# Design notebook: a minibinder against Viral A-type inclusion protein

The target is Viral A-type inclusion protein, from Bacteroidota; the sequence used may be only one domain of it.

Target sequence: MKKIALALVGLSMLWACNNSPAQVENSSASTSENSESLKKEVMELHDKVMPQMTPMSKLQGQLMQASVGRADSIDIMTAATELKYAKEAMMVWMREFSSNFEESWSEEEKVAFFKSEKMKMERIDSKTTDALAAGNELLAKLEAQTPAQDSASAAE

Starting binder, 85 residues: MSEESKEELEEAREWLEKALKELEEYVKENPSPEAEEAIKMVKEVLENGKGAKELHEKVKENKEKVPMRLLLAVYYYYFASLEQQ

Every structure and outcome below is a prediction model's reading of the interface; nothing here was measured in a lab.

## Trial 1: E4A

The first substitution replaced the binder's E4, on helix 1, with alanine. The variant was inferior by the score, so the starting design remained the parent. In the parent, E4 formed a salt bridge with the target's K84. The model could not place A4 reliably, so its new surroundings are unknown. Alanine has no charge to offer K84, and losing that attraction is the likely reason for the predicted drop.

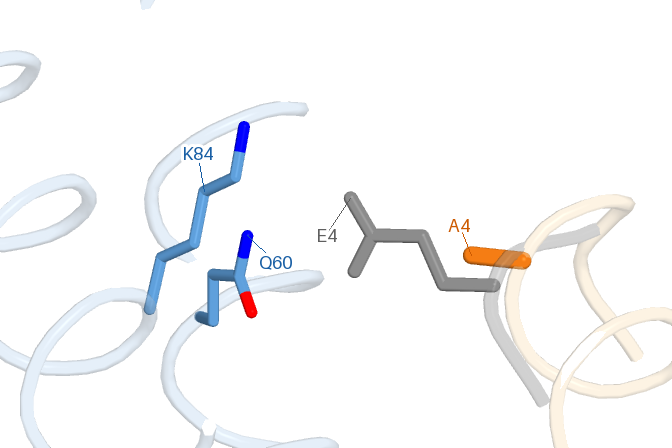
E4A on the binder, with the old side chain in gray, the new one in orange, and target residues Q60 and K84 in blue. Throughout, dashed lines are the polar contacts of just the one model drawn; a bond that most other predictions lack is treated as absent in the text.

## Trial 2: E83K

This substitution exchanged the binder's E83, on helix 4, for lysine. The predicted effect was negative, and the parent stood. E83 had made a hydrogen bond to the target's S57 and a salt bridge with its K87. No dependable pose came back for K83. A lysine here brings a positive charge towards a positively charged target residue, so repulsion probably replaced attraction.

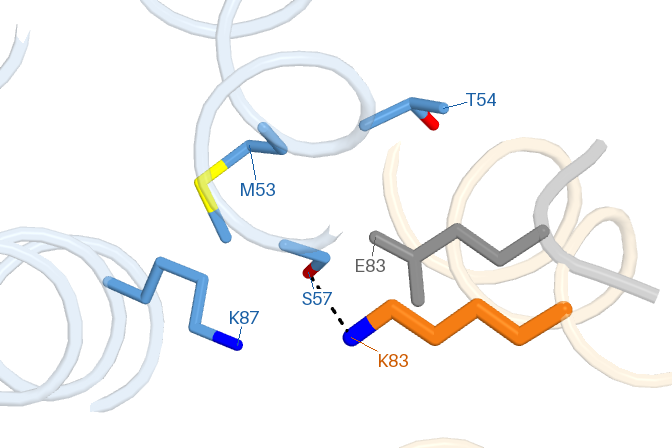
E83K on the binder, near target residues M53, T54, S57 and K87.

## Trial 3: E83R

The same helix 4 position was changed again, this time to arginine. Measured against the unchanged parent, the variant was inferior by the score. The contacts at stake were again those of E83 with S57 and K87 of the target, and the placement of R83 was too uncertain to interpret. Arginine differs from lysine in shape but shares its positive charge, so the same inference fits both variants: K87 favors an acid opposite it.

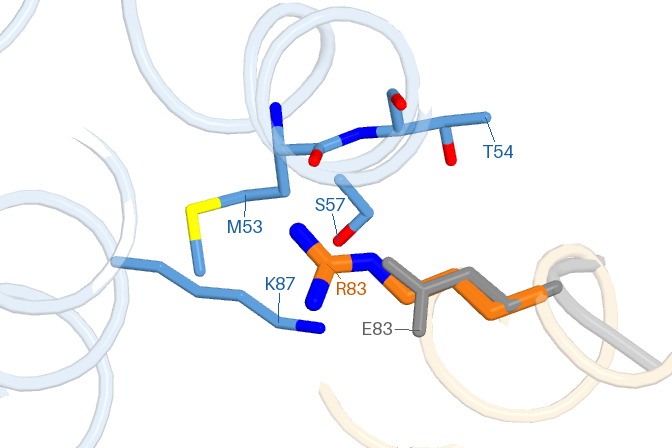
E83R, with the variant laid onto the earlier design's pose, near target residues M53, T54, S57 and K87.

## Trial 4: E11I

On helix 1, the binder's E11 became isoleucine. The score placed this variant below the parent, which was kept. E11 had formed a salt bridge with the target's R95. Although the model did not settle on a clear position for I11, an uncharged isoleucine cannot restore that pairing, which plausibly accounts for the negative predicted effect.

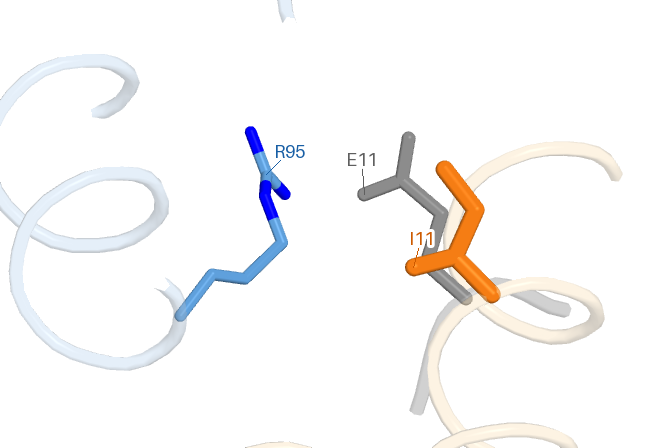
E11I on the binder, near target residue R95.

## Trial 5: E11S + K63R + Y76H

Three binder substitutions were made together: E11S on helix 1, K63R in a loop and Y76H on helix 4. The combination was inferior by the score and was not carried forward. In the parent, E11 paired with R95 and K63 with D47, both through salt bridges, while Y76 lay against M91 and M94 and hydrogen-bonded to R95. None of the three new side chains was placed with confidence. K63R preserves the positive charge, whereas the other two alter the groups facing R95, but the trial cannot assign the loss to any one of them.

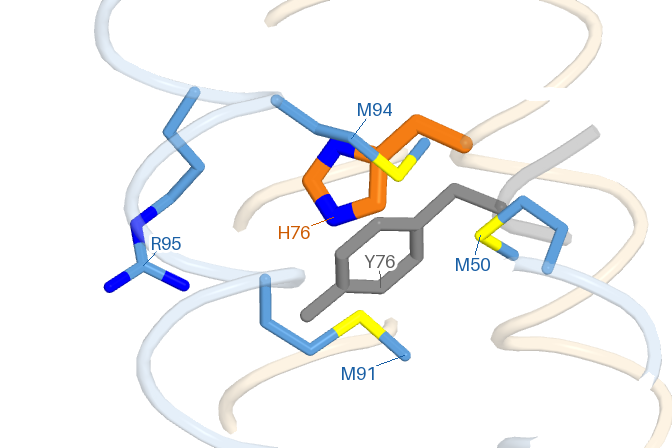
Y76H on the binder, near target residues M50, M91, M94 and R95.

## Trial 6: W15V

Here the binder's W15, on helix 1, was replaced by valine. The variant was far superior by the score and became the new parent. W15 had rested on M94, R95 and S98 of the target; V15 touched only S98. Elsewhere, the binder's R69 gained a salt bridge with E102, L72 reached W93 while leaving M43 and M94, and the backbone of A73 hydrogen-bonded to S98. The smaller side chain may have let the rest of the interface settle differently, though the contacts alone do not explain so large a predicted gain.

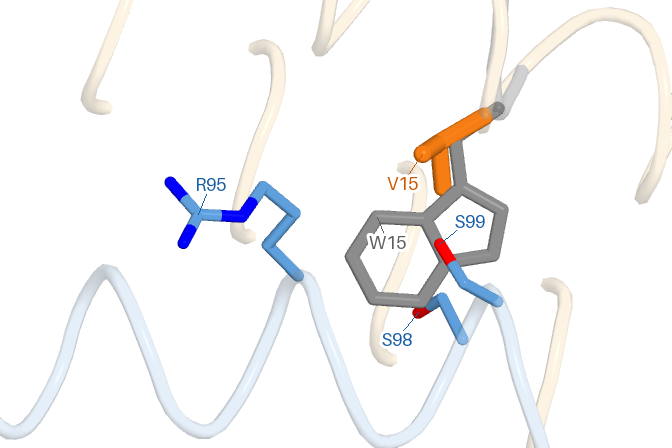
W15V, with the old binder laid onto the new pose, near target residues R95, S98 and S99.

## Trial 7: L72M

Next, the binder's L72, on helix 4, became methionine. The predicted effect was positive, and M72 was carried forward. L72 had contacted H46, W93 and F97 of the target. M72 kept all three and added M43 and M94, while the neighboring L71 also gained M43. The hydrogen bond from A73's backbone to S98 disappeared. Methionine's longer, flexible side chain probably covered more of this greasy surface, outweighing that loss in the model's view.

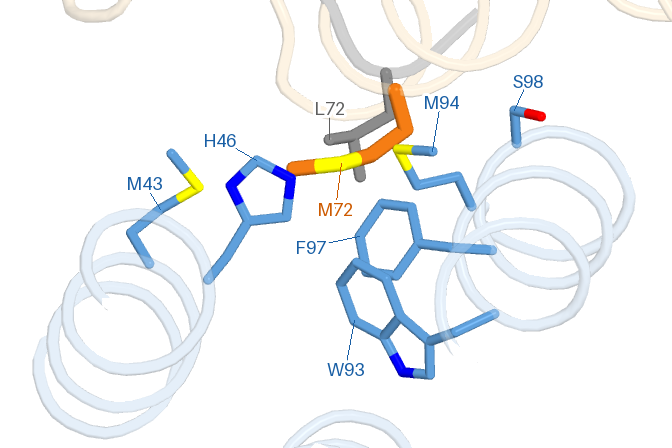
L72M on the binder, near target residues M43, H46, W93, M94, F97 and S98.

## Trial 8: M72F

Position 72 changed once more, from methionine to phenylalanine. This variant was superior by the score, and F72 entered the parent. Both side chains touched the same five target residues: M43, H46, W93, M94 and F97. The binder's F79 gained M94, and R69's backbone gained a hydrogen bond to S98. Since the contact list at position 72 did not grow, the likely benefit lies in its character: an aromatic ring suits a pocket containing H46, W93 and F97.

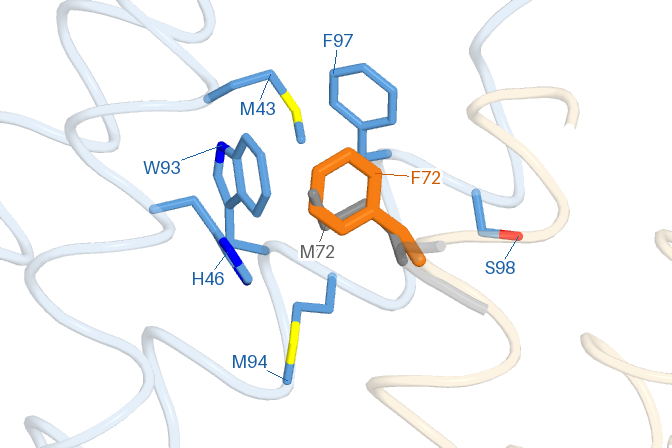
M72F on the binder, near target residues M43, H46, W93, M94, F97 and S98.

## Trial 9: M68D

The binder's M68, on helix 4, was exchanged for aspartate. The result was inferior by the score, leaving the parent unchanged. M68 had packed against K39, M43, F97, F101 and F114 of the target. D68 gained a salt bridge with K39 but lost M43 and F114, and its negative charge sat close to that of E103. F79 also lost M94. One favorable charge pair probably could not repay the lost hydrophobic contact and the new repulsion.

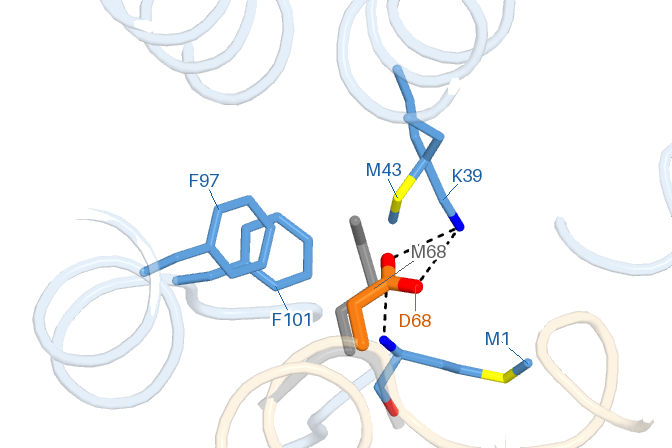
M68D, with the old binder laid onto the new pose, near target residues K39, M43, F97 and F101.

## Trial 10: V42A + H56Y + M68L

This trial joined V42A on helix 2, H56Y on helix 3 and M68L on helix 4, all in the binder. Together they were superior by the score, and all three were carried forward. Position 42 had no steady target contact before or after. Y56 kept H56's contact with M50. L68 held K39, F97, F101 and F114 but gave up M43, while its backbone gained a hydrogen bond to E103. The binder's Y26 and P67 also reached E103, and L71 lost M43. Leucine keeps position 68 hydrophobic, but the predicted gain belongs to the set, not to any single substitution.

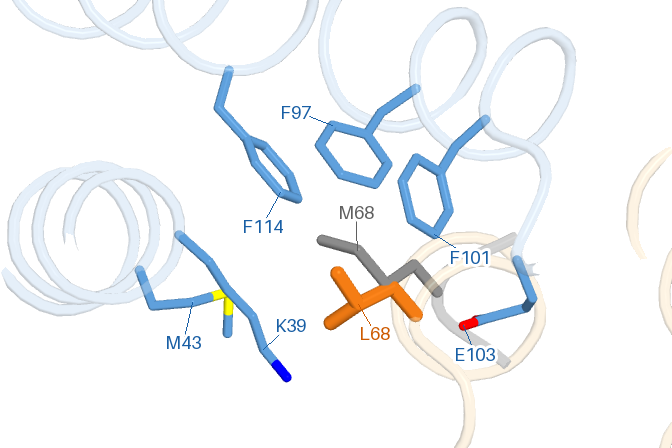
M68L on the binder, near target residues K39, M43, F97, F101, E103 and F114.

## Trial 11: Y75G

The binder's Y75, on helix 4, was cut back to glycine. The predicted effect was negative, and Y75 stayed in the parent. Its side chain had covered H46, M50 and M94 of the target; G75 retained only a faint contact with M94. K63, L68 and L71 each picked up M43, but K60 lost M50, and Y26 and P67 lost E103. Glycine has no side chain to fill the space left by the tyrosine, the simplest explanation for the decline.

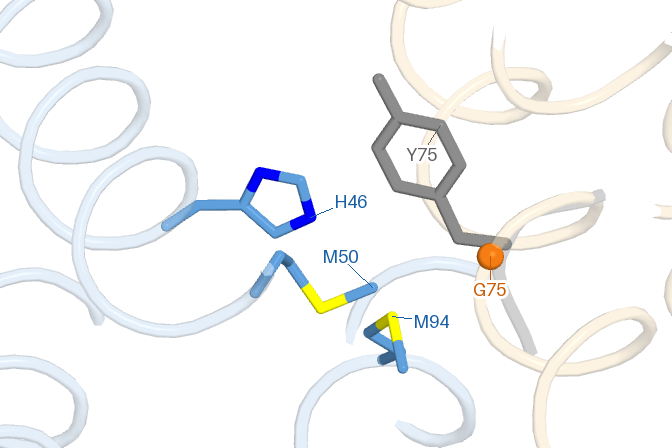
Y75G on the binder, near target residues H46, M50 and M94.

## Trial 12: E8L + Y76R + E83T

Three binder substitutions were combined: E8L on helix 1, with Y76R and E83T on helix 4. The variant was far inferior by the score, and the parent was retained. L8 packed on M91, where E8 had made only slight contact. R76 kept M91 and R95 and added M94, but placed its positive charge near R95. T83 lost E83's salt bridge with K87. The whole pose also shifted, and E11 no longer packed on R95. Unfavorable charge changes may have contributed, but their separate shares cannot be told.

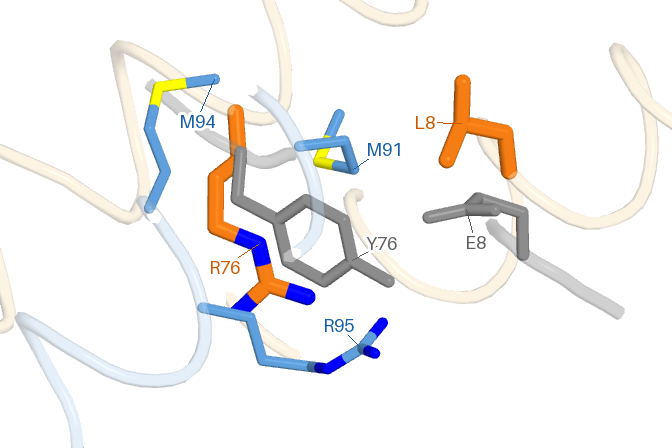
Y76R and E8L on the binder, near target residues M91, M94 and R95.

## Trial 13: Y56F

On helix 3, the binder's Y56 became phenylalanine. The score hardly separated the two designs, and the parent was kept. Both side chains packed on the target's M50. They differ by one hydroxyl group, which had no recorded contact with the target, so its removal was probably of little consequence.

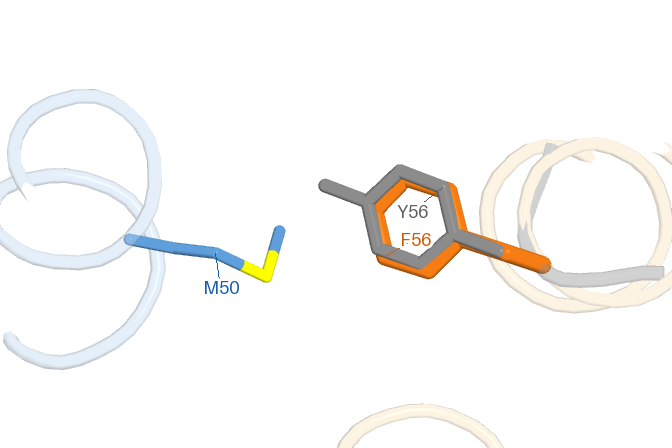
Y56F on the binder, near target residue M50.

## Trial 14: K60A + L68N + Y75G

This set combined K60A on helix 3 with L68N and Y75G on helix 4 of the binder. It was inferior by the score, so none was carried forward. A60 lost K60's contact with M50. N68 gained hydrogen bonds to K39 and E103 but lost F97 and F114, and G75 made only faint contact with M50 and M94. Y75G had already scored below the parent alone; what the other two added is unresolved.

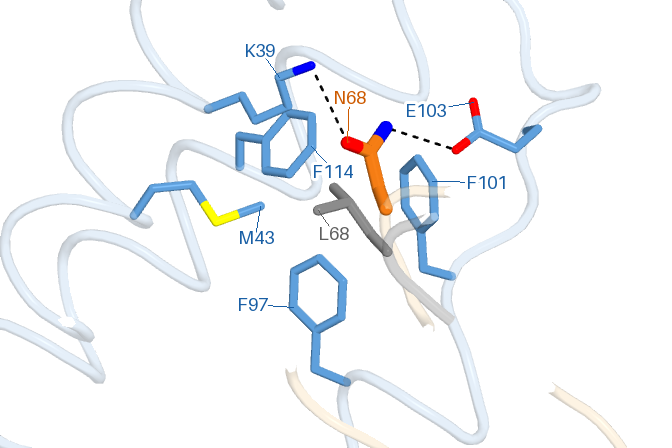
L68N on the binder, near target residues K39, M43, F97, F101, E103 and F114.

## Trial 15: E8L

The binder's E8, on helix 1, was changed to leucine by itself. Its score was level with the parent's, and E8 was kept. Both side chains only grazed the target's M91, which fits the lack of a clear predicted effect. This result also makes E8L alone an unlikely source of the large drop seen when it was combined with Y76R and E83T.

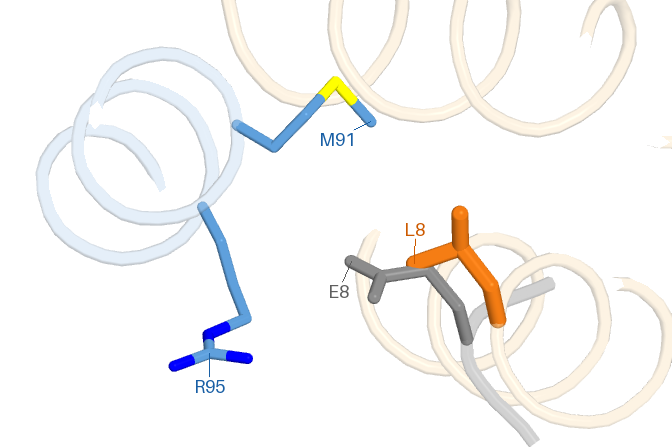
E8L on the binder, near target residues M91 and R95.

## Final design

The best design was the parent formed in trial 10, carrying W15V, V42A, H56Y, M68L and L72F relative to the start. It was far superior to the starting design by the score.

Final binder: MSEESKEELEEAREVLEKALKELEEYVKENPSPEAEEAIKMAKEVLENGKGAKELYEKVKENKEKVPLRLLFAVYYYYFASLEQQ

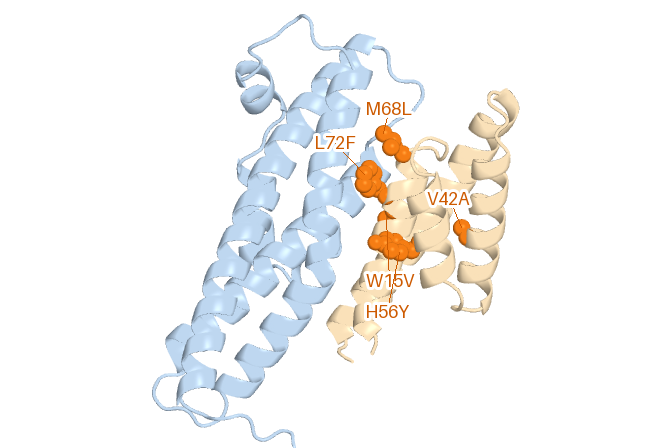
The whole final complex, with the target in pale blue, the binder in pale orange, and the side chains that differ from the start as orange spheres.

## What this target wants from a binder

The predictions favor a hydrophobic helix 4 framed by well-matched charges. Position 72 is the clearest case: methionine improved on leucine, and phenylalanine improved on methionine, against M43, H46, W93 and F97. Position 68 favors a hydrophobic side chain near F97, F101 and F114; aspartate scored lower, while the evidence on leucine and asparagine comes only from combined trials. Y75 should keep its bulk over H46, M50 and M94.

At the edges, acids suit E4, E11 and E83, which face K84, R95 and K87. Lysine or arginine at 83 is best avoided. K63 pairs with D47, and Y76 lies against M91 and R95, but replacements at both were tried only in combinations, so their individual importance remains uncertain.

Bulk is not always rewarded: valine was strongly preferred to tryptophan at 15. Positions 8 and 56 tolerated the single changes tried, leaving them less decisive in these predictions.